Study guide: reading an antibody interface on a MarR family regulator

One aspartate stands out on this target: it lies on a helix, carries a negative charge, and meets three different side chains from the antibody's heavy chain. The target is a DNA-binding MarR family transcriptional regulator from Bacteroidota, and the binder is an antibody Fv, made of a heavy and a light variable domain. MarR family proteins are bacterial transcription factors that bind DNA.

Every structure and every outcome here is computed, not measured: a model predicts each complex and judges its interface, and whether any design really binds is unknown.

Target sequence: MAIEKTSDILFNTIDISIKKYRQLVQQSLVENDVDVTIDQWMVLSAFNETPDATQQQIANTINKDYASVTRMIELLVQKKLLKRTTHNQDRRRFNLSITPQATTLLKNLQPIMKANRKTALKGLKNNEIDQLNDLLNKIIANCEA

Starting Fv, heavy then light: VH: QVQLVQSGAEVKKPGSSVKVSCKASGGTSSRSYFSWVRQAPGQGLEWMGWINPSSGVTNYAQKFQGRVIITADESSNTAYMELNSLKSEDTAVYYCAKSVLDDDDDDYFLRVPALGIWGQGTMVTVSS VL: DIVLTQTPLSLPVSLGDQASISCRSSQSLLSFFGGNFLHWYLQKPGQSPKLLIYKVSNRASGVPDRFSGSGSGTDFTLKISRVEAEDLGVYFCSQQTLARYITFGAGTKLELK

Modelled complex:
């Protein structure tokens, strides 16, 4: 007989829900012939919001380790969605900048990403979404204490 | 135009409690949160906590955890802040404020972007 | 906890001057979904604080266009292009994590020389 704890069911449900949402988004990207993953899109979006962001700031923002972000940046540079330029004050460092191709890509994806969020949240009232977010942030805060 | 009207000034003894009310008028959104912020004489602003009035979910600053109780009555659009075990250093003006949602950006419905509407403040004096 | 450091703490000006106030955060305020949740408030003597700028650069309703905000990540600036008498008071920057807490800078007093 399997004994399940309510807290184990909850955290498993949270894990599955984000994995299913990520699958939905990745399928949308494929259907629109977009050759980036959801994580690569998150990196581009962060640079678009803050063009002078460092790799560490990006890693913190998207909650990924530095090595993963470094590899995503390398792939995005190869795809010409980011470019490296020499740092004006330190030639041993690089500045990263979003390219016009990436800016256009993000603009074209905005309505698609909005539709994906609406699909995932269908049937939830606004106050239910607010409550869920508030409760999840309490859990995050408890885990950081 | 939303307005926040707070209850009147109070003088309290150390060890007692105070409960300040804050009534919103002017067609406020139920998604807009109430926050409580205090300001000791000559000092800066200090956030105490917020409440989502539709769900009753609260969040308190660590400094006030265990001493502050924030409640809301959605039917009357009124929030309350109760501070227990008062000390002289709790002498301050207590403000309620309402968060605004960024309605111009659909992607941010889950955010509480700023304290856009402030009450007039309630002076609470704690003295022996 | 996120600490906001404002500089200067006191800013003497003449009317008509340009003024610039800095707010530095101990941690990046960049948010993937909402940008930077950095806000500016003005408190005039004897009054409640009033929202001036939200999310770095958006002016609140009724705020004149001589006020502008800029910055990202950890460094933010409020500028007043031409200081008027009604602009005098204490300016606070503030940050808000989505559900955890709000913090304020210590304030910058804008005052006549």
């Amino acid at each position: 007989m399997a004994i399940e704890k309510t807290s184990d069911i909850l955290f498993n449900t949270i894990d599955i829900s984000i994995k299913k949402y990520r699958q939905l988004v990745q399928q949308s990207l494929v259907e629109n012939d977009v050759d980036v993953t959801i994580d690569q899109w998150m990196v581009l979006s962060a640079f678009n919001e803050t063009p002078d962001a460092t790799q560490q700031q990006i890693a913190n923002t998207i909650n990924k380790d530095y090595a993963s972000v470094t590899r995503m940046i390398e792939l995005l540079v190869q795809k010409k969605l980011l470019k490296r330029t020499t740092h004006n004050q330190d030639r041993r460092r690089f500045n990263l900048s979003i390219t016009p191709q990436a800016t256009t890509l993000l603009k074209n994806l905005q309505p698609i990403m909005k539709a994906n969020r609406k699909t995932a949240l269908k049937g939830l009232k606004n106050n239910e979404i607010d409550q869920l977010n508030d409760l999840l942030n309490k859990i995050i805060a408890n885990c950081e204490a | 135009q939303v307005q926040l009207v707070q209850s009147g000034a109070e003088v309290k003894k150390p060890g007692s409690s105070v409960k300040v009310s804050c009534k919103a008028s002017g067609g406020t959104s139920s998604r807009s949160y109430f926050s409580w912020v205090r300001q000791a004489p000559g000092q800066g602003l200090e956030w105490m906590g917020w409440i989502n009035p539709s769900s009753g979910v609260t969040n308190y600053a660590q400094k006030f955890q265990g001493r502050v109780i924030i409640t809301a009555d959605e039917s009357s659009n009124t929030a309350y802040m109760e501070l227990n075990s008062l000390k002289s250093e709790d002498t301050a003006v207590y403000y309620c404020a309402k968060s605004v949602l960024d309605d111009d950006d659909d992607d941010y419905f889950l955010r509480v972007p700023a304290l856009g509407i402030w009450g007039q403040g309630t002076m609470v004096t704690v003295s022996s | 906890d996120i600490v906001l450091t404002q500089t200067p703490l006191s800013l003497p000006v003449s009317l008509g001057d340009q003024a610039s106030i800095s707010c530095r955060s101990s941690q990046s305020l960049l948010s993937f979904f909402g940008g930077n949740f950095l806000h500016w408030y003005l408190q005039k003597p004897g009054q409640s604080p009033k929202l001036l700028i939200y999310k770095v650069s958006n002016r609140a309703s009724g705020v004149p266009d001589r006020f502008s905000g800029s910055g990202s990540g950890t460094d933010f600036t409020l500028k007043i292009s031409r200081v008027e008498a009604e602009d005098l008071g204490v300016y606070f920057c503030s940050q808000q994590t989505l559900a955890r807490y709000i913090t304020f800078g210590a304030g910058t007093k804008l005052e006549l020389k």

Numbering runs sequentially along each chain. The aspartate is target Asp134. In the starting model, heavy Tyr33 and Asn52 hydrogen-bond to it and heavy Trp50 lies against it. Nearby, heavy Arg31 forms a salt bridge with target Asp130. The light chain covers a second patch, where Leu30 meets target Thr50 and Thr61, and Phe32 meets target Met42. Each round below edits the parent sequence, meaning the best design so far. Try to answer each question before reading on.

1. Round 1 makes two heavy-chain edits, p.Asn52His in CDR-H2 and p.Leu110Ile in CDR-H3. Does the pair help?
Prediction: the pair is expected to hurt, and the parent sequence stays. Asn52 hydrogen-bonds to target Asp134 in the parent, while Leu110 only grazes target Asn133. Neither new side chain is placed reliably by the model. Histidine's larger ring may fit less well than the compact asparagine, but the two edits cannot be separated.

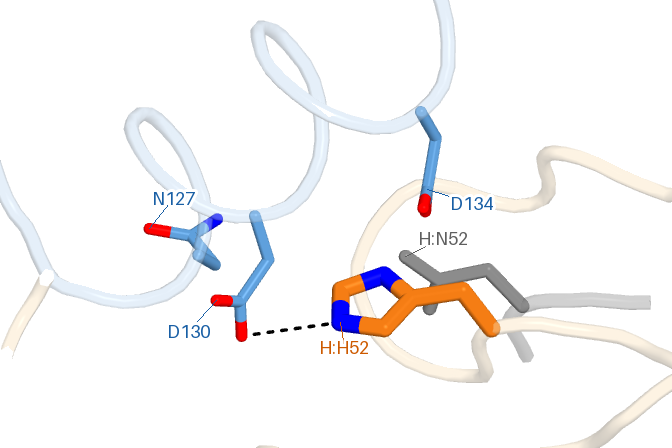
Close-up of heavy p.Asn52His, old side chain gray and new one orange, with target Asn127, Asp130 and Asp134 in blue. Only one of the repeated predictions is pictured each time, with dashes for its possible hydrogen bonds; a bond that most other predictions lack is treated as absent in the text.

2. In CDR-L1 of the light chain, round 2 pairs p.Phe32Ile with p.Gly35Asp. What follows?
Prediction: a loss, so the parent sequence is kept. Phe32 rests against target Met42, whereas Ile32 makes only slight contact with Met42 and Thr61. Gly35 sits at the edge of target Glu49, and Asp35 has no lasting contact. Bringing a negative charge near that glutamate may be part of the problem. Elsewhere, light Arg100 takes over from light Ala99 against target Asn137.

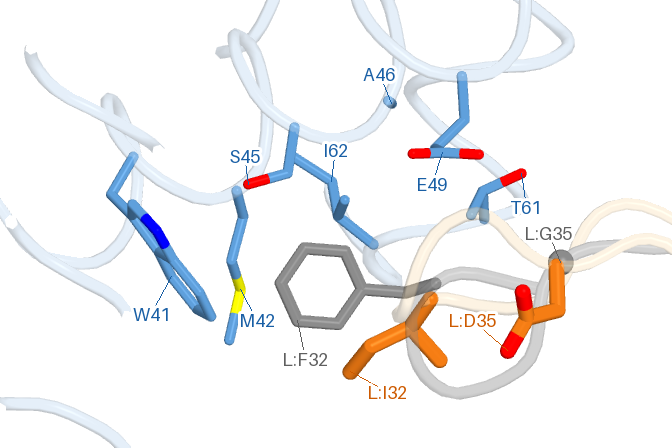
Close-up of light p.Phe32Ile and p.Gly35Asp, with target Trp41, Met42, Ser45, Ala46, Glu49, Thr61 and Ile62 drawn.

3. Round 3 trims one light-chain residue and charges another: p.Leu30Val in CDR-L1 and p.Tyr101Arg in CDR-L3. Better, worse or neither?
Prediction: neither; the pair is level with the parent sequence, which stays. Val30 keeps Leu30's contacts with target Thr50 and Thr61, and its backbone adds a hydrogen bond to Thr61. Position 101 has no lasting target contact before or after. Light Ser28 reaches target Gln57, while light Ser72 leaves Thr50. One small nonpolar side chain replacing another plausibly changes little.

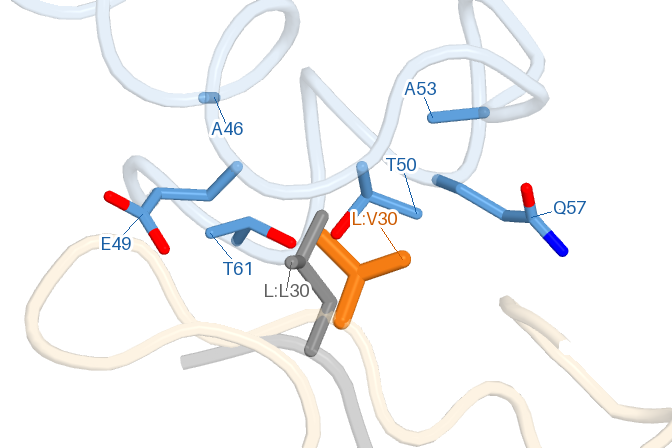
Close-up of light p.Leu30Val, with target Ala46, Glu49, Thr50, Ala53, Gln57 and Thr61 drawn.

4. A single edit, light p.Ala99Ile in CDR-L3, enlarges a small side chain. Does round 4 profit from the extra bulk?
Prediction: no, this edit is expected to hurt, and the parent sequence is unchanged. Ala99 lies against target Asn137. The model gives no dependable position for Ile99, so the new contacts cannot be read. Crowding by the larger side chain is a reasonable inference, no more.

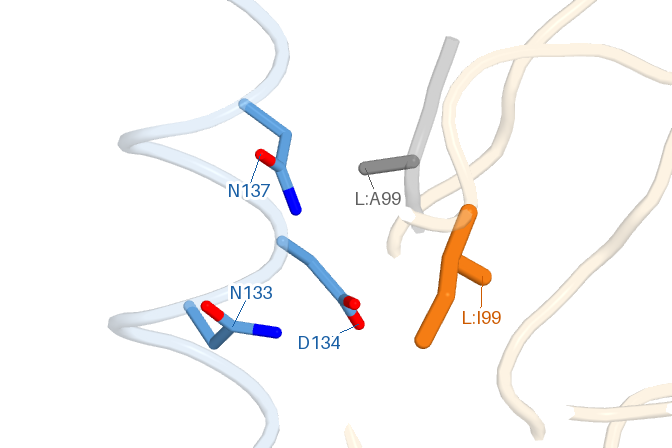
Close-up of light p.Ala99Ile, with target Asn133, Asp134 and Asn137 drawn.

5. Round 5 puts larger nonpolar groups into light CDR-L1, with p.Leu30Phe and p.Gly35Leu. Is bigger better here?
Prediction: no clear change, so the parent sequence stays. Phe30 gives up target Thr50, keeps Thr61, and adds Ala46 and Glu49. Leu35 loses Gly35's faint contact with Glu49. New contacts also appear from heavy Val57 to target Asp134, heavy Tyr108 to Asp130 and light Arg100 to Asn137. The contacts do not explain why these additions bring no predicted gain.

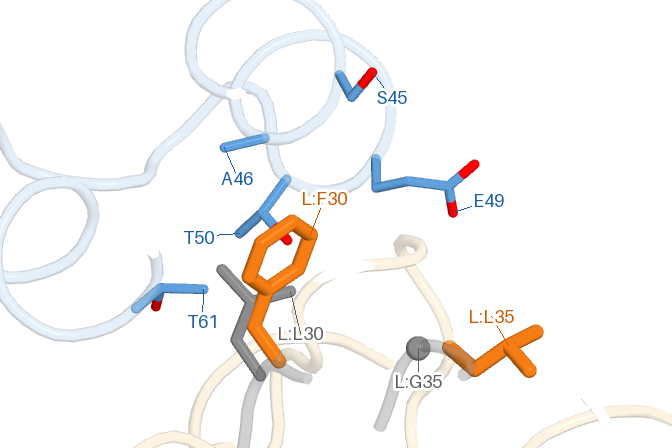
Close-up of light p.Leu30Phe and p.Gly35Leu, with target Ser45, Ala46, Glu49, Thr50 and Thr61 drawn.

6. What if light CDR-L1 takes a polar residue and a flexible one together, p.Leu30Asn and p.Phe32Met?
Prediction: round 6 comes out even, and the parent sequence remains. Asn30 hydrogen-bonds to target Thr50 and stays against it, but no longer meets Thr61. Met32 keeps Met42 and adds Ile62, as a nonpolar side chain can. Light Ser72 loses Thr50. A polar contact may be standing in for a nonpolar one at position 30, with no net benefit.

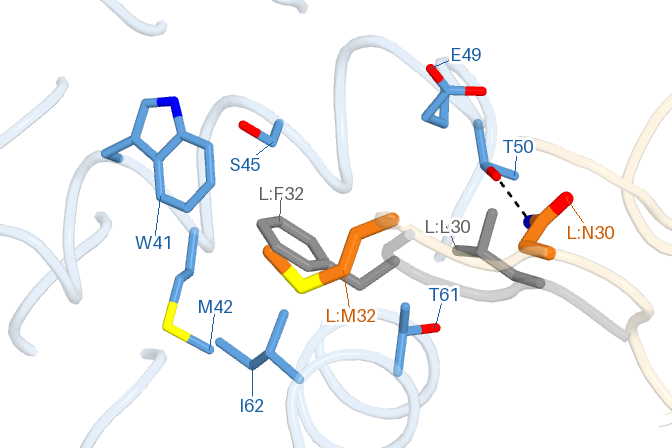
Close-up of light p.Phe32Met and p.Leu30Asn, with target Trp41, Met42, Ser45, Glu49, Thr50, Thr61 and Ile62 drawn.

7. Round 7 joins heavy p.Ser55Lys in CDR-H2 to light p.Asn36Ser in CDR-L1. Can the interface take both?
Prediction: a large loss; the parent sequence stays. Ser55 rests against target Gln131, and Asn36 has a marginal contact with target Thr50. Neither replacement is modelled with confidence. The long, charged lysine may suit the space beside Gln131 poorly, but the pair hides which edit does the damage.

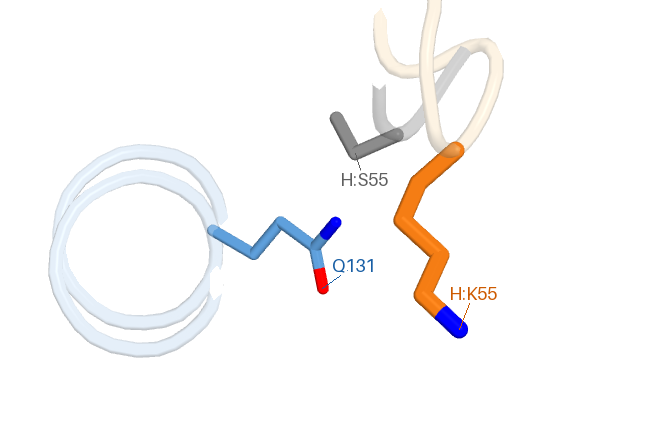
Close-up of heavy p.Ser55Lys, with target Gln131 drawn.

8. Heavy p.Asp107Trp, in CDR-H3, swaps an acid for a large aromatic. Is round 8 a fair exchange?
Prediction: it is not; this lone edit brings a predicted loss, and the parent sequence is retained. Asp107 forms a salt bridge with target Arg117. Trp107 has no settled position in the model, but it carries no negative charge and so cannot make that salt bridge. Losing the charge pair is the likeliest reason.

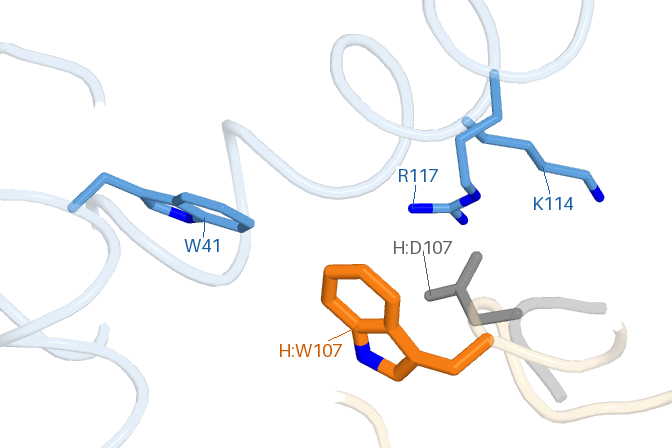
Close-up of heavy p.Asp107Trp, with target Trp41, Lys114 and Arg117 drawn.

9. Round 9 shrinks an aromatic on each chain: heavy p.Trp50Asn in CDR-H2 and light p.Phe32Thr in CDR-L1. How much does that matter?
Prediction: a great deal, with a large loss expected and the parent sequence kept. Trp50 lies against target Asp134 and Phe32 against target Met42. Both new side chains are placed too uncertainly to interpret. Each is smaller and more polar, so lost nonpolar contact is a plausible cause, though it cannot be assigned to one chain.

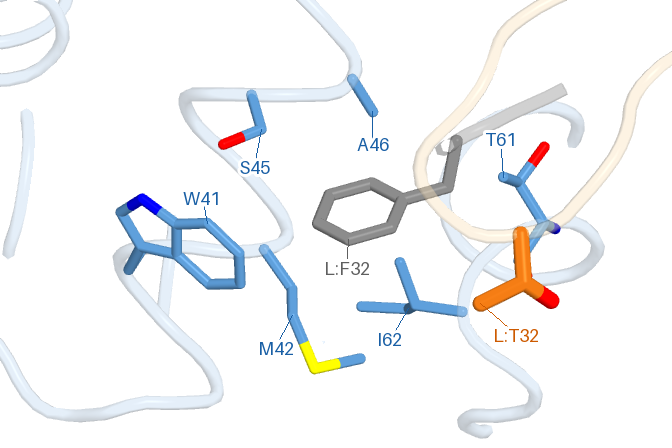
Close-up of light p.Phe32Thr, with target Trp41, Met42, Ser45, Ala46, Thr61 and Ile62 drawn.

10. Suppose a charged CDR-H3 side chain is removed altogether, by heavy p.Asp106Gly. Does round 10 register it?
Prediction: hardly; the result is on a par with the parent sequence, which stays. Position 106 has no lasting target contact before or after, which fits the flat outcome. Elsewhere heavy Val57 now meets target Leu135, and the backbone of heavy Asp105 hydrogen-bonds to target Lys114.

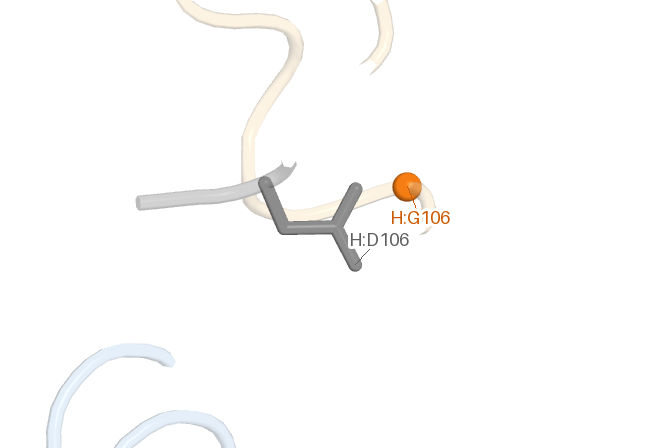
Close-up of heavy p.Asp106Gly, the old binder laid onto the new pose, with no target residue close enough to be drawn.

11. Round 11 combines heavy p.Tyr33Phe in CDR-H1 with light p.Leu30Pro in CDR-L1. Is either aromatic ring or nonpolar character enough?
Prediction: the pair is expected to hurt badly, so the parent sequence stands. Tyr33 both hydrogen-bonds to target Asp134 and lies against it; Leu30 covers target Thr50 and Thr61. The new positions are unreliable. Phenylalanine lacks tyrosine's hydroxyl, so a weaker link to Asp134 is a fair inference, but proline's share is unknown.

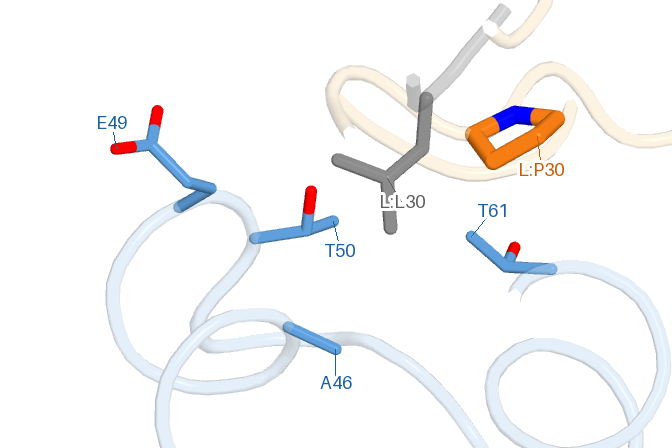
Close-up of light p.Leu30Pro, with target Ala46, Glu49, Thr50 and Thr61 drawn.

12. Light p.Ser31Thr, in CDR-L1, adds one methyl group and keeps the hydroxyl. Is that enough to move round 12?
Prediction: it is not. The edit scarcely shifts the outcome, and the parent sequence remains. Ser31 and Thr31 alike make only a fringe contact with target Thr61. So similar a side chain, in so slight a contact, would be expected to change little.

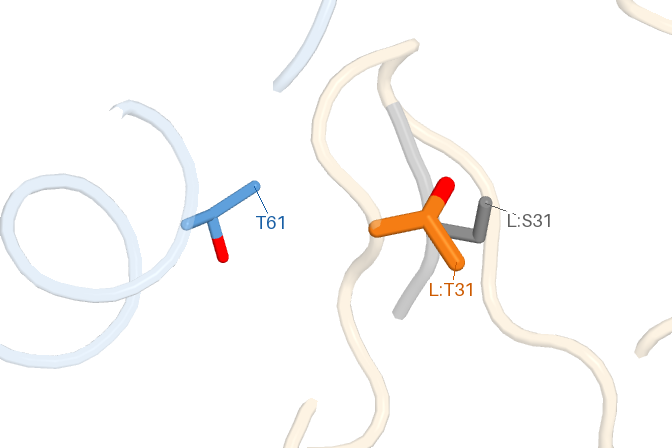
Close-up of light p.Ser31Thr, with target Thr61 drawn.

13. Round 13 returns to light CDR-L1 with one edit, p.Leu30Tyr. What does a large aromatic with a hydroxyl do?
Prediction: this edit is expected to help, and it joins the parent sequence. Leu30 meets target Thr50 and Thr61; Tyr30 keeps Thr61 and adds Ala46 and Glu49, while light Ser72 loses Thr50. Phe30 reached the same three residues without a gain, though alongside p.Gly35Leu. Tyrosine's hydroxyl may suit this partly polar patch, but the contacts do not prove it.

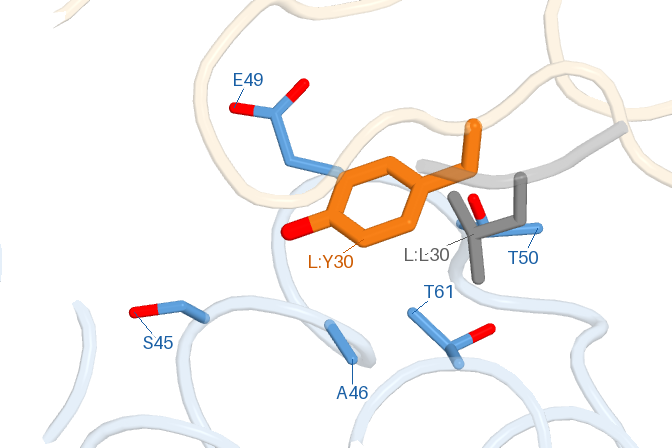
Close-up of light p.Leu30Tyr, with target Ser45, Ala46, Glu49, Thr50 and Thr61 drawn.

14. Starting from the Tyr30 parent, round 14 makes heavy p.Asp106Pro and light p.Tyr101Gly, both in CDR3 loops. Are they tolerated?
Prediction: no, a large loss, and the parent sequence is unchanged. In this parent, Asp106 does form a salt bridge with target Lys114, and uncharged Pro106 cannot. Position 101 stays out of contact. Heavy Trp50 and light Arg100 also lose target Asp134, the latter a salt bridge. Heavy Asn52 and Val57 gain Asp134, and light Leu98 gains Asn137. Fewer charge pairs may explain the fall.

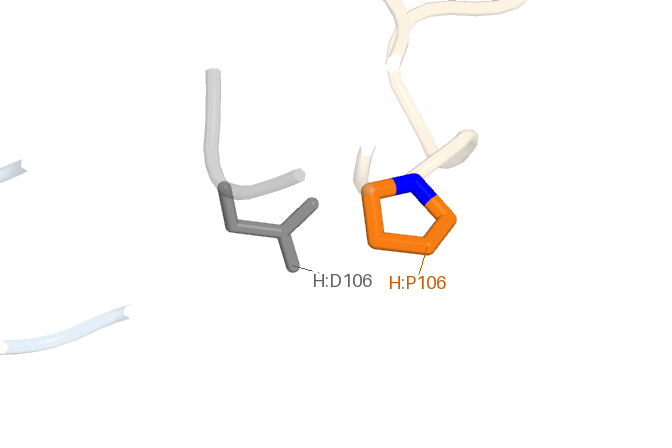
Close-up of heavy p.Asp106Pro, the old binder laid onto the new pose, with no target residue close enough to be drawn.

15. Round 15 adjusts two nonpolar residues, heavy p.Val57Ile in CDR-H2 and light p.Phe32Leu in CDR-L1. Which way does it go?
Prediction: a gain, and both edits are carried forward. Ile57 keeps Val57's contacts with target Gln131 and Leu135 and adds Asp134, in line with its slightly larger side chain. Leu32 keeps Met42 and gains Ala46, but gives up Trp41, Ser45 and Thr61. The benefit belongs to the pair, since neither edit is tested alone.

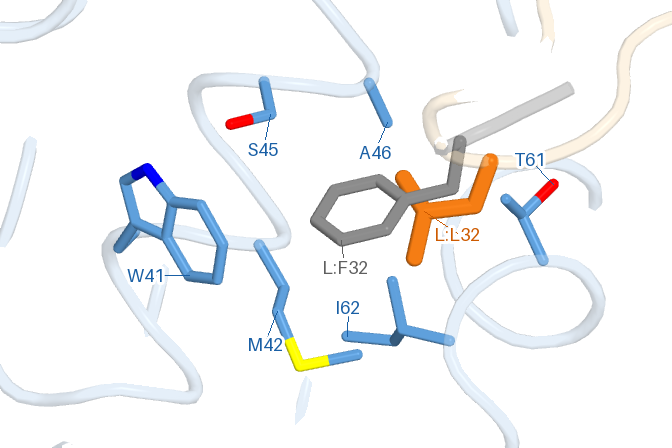
Close-up of light p.Phe32Leu, with target Trp41, Met42, Ser45, Ala46, Thr61 and Ile62 drawn.

16. Can edits away from the target matter? Round 16 tries heavy p.Leu110Val in CDR-H3 with light p.Ser31Ile in CDR-L1.
Prediction: together they are expected to help, and both enter the parent sequence. Yet neither position has a lasting target contact before or after, and no other contact change is seen. The contacts therefore leave this gain unexplained, and neither edit can claim it.

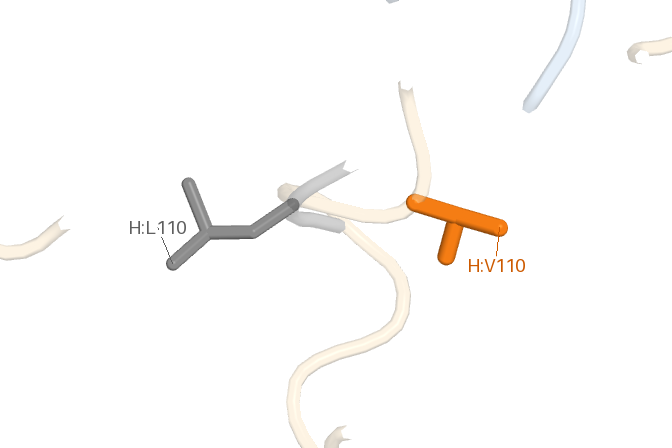
Close-up of heavy p.Leu110Val, with no target residue close enough to be drawn.

17. Round 17 replaces two contact residues with polar ones: heavy p.Tyr108Asn in CDR-H3 and light p.Leu32Asp in CDR-L1. Does the interface hold?
Prediction: poorly; a large loss is forecast, and the parent sequence stays. Tyr108 rests against target Ile129, and Asn108 loses it. Leu32 covers target Met42, Ala46, Thr61 and Ile62; Asp32 keeps only Met42. A charged side chain is a poor match for that largely nonpolar patch. Heavy Ser55 also leaves Gln131, and light Tyr30 trades Thr50 for Ile62, while light Arg100 gains Ile140.

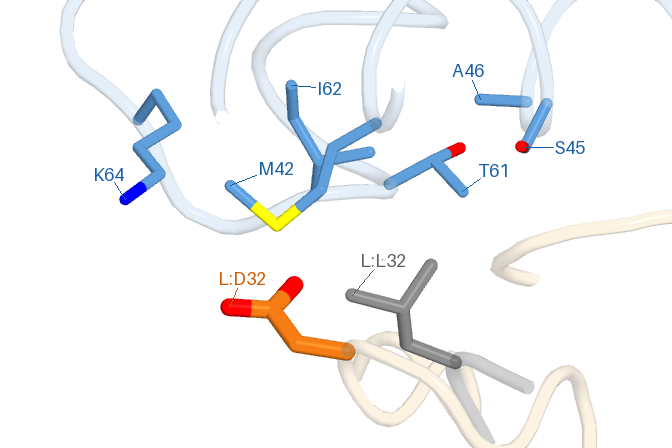
Close-up of light p.Leu32Asp, with target Met42, Ser45, Ala46, Thr61, Ile62 and Lys64 drawn.

The best design overall is the parent sequence left by round 16. It carries heavy p.Val57Ile and p.Leu110Val with light p.Leu30Tyr, p.Ser31Ile and p.Phe32Leu. It is predicted to be far better than the start, with moderate confidence in its modelled interface.

Final Fv, heavy then light: VH: QVQLVQSGAEVKKPGSSVKVSCKASGGTSSRSYFSWVRQAPGQGLEWMGWINPSSGITNYAQKFQGRVIITADESSNTAYMELNSLKSEDTAVYYCAKSVLDDDDDDYFVRVPALGIWGQGTMVTVSS VL: DIVLTQTPLSLPVSLGDQASISCRSSQSLYILFGGNFLHWYLQKPGQSPKLLIYKVSNRASGVPDRFSGSGSGTDFTLKISRVEAEDLGVYFCSQQTLARYITFGAGTKLELK

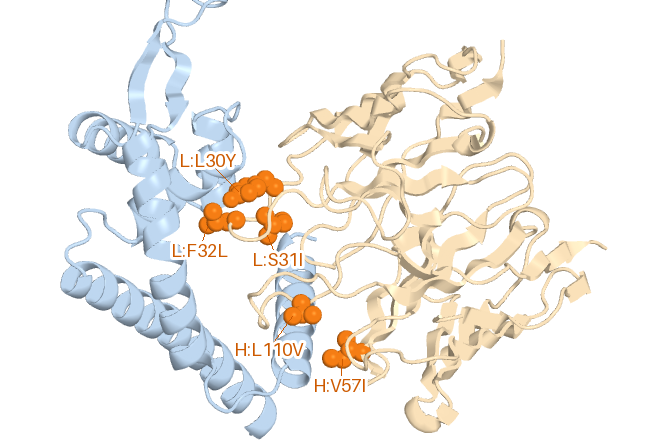
The whole final complex, target pale blue and binder pale orange, with the side chains that differ from the start shown as orange spheres.

What does this target want from a binder? The predictions favor a heavy chain that gathers around target Asp134. Tyr33 offers an aromatic ring and a hydrogen bond, Trp50 offers a broad surface, and Arg111 adds a salt bridge in the final model. Arg31 pairs with Asp130. Position 57 favors a branched nonpolar side chain, with isoleucine doing well as part of a pair. Position 55 is best left small, and an acid at 107 looks worth keeping opposite Arg117.

On the light chain, position 30 favors tyrosine, the one gain here that a single edit isolates. Position 32 favors a nonpolar side chain against Met42 and its neighbors: leucine does well and methionine holds level, each in a pair, but isoleucine sits in a losing pair, so shape may matter too. Position 99 favors small alanine over isoleucine.

The predictions advise against polar or acidic residues at light 32, and against giving up the aromatics at heavy 33, 50 and 108, although all of those losses come from paired edits. Position 106 tolerates glycine in one parent, while proline falls in a losing pair in another. The gain from heavy Val110 with light Ile31 is worth keeping, but it teaches no contact rule.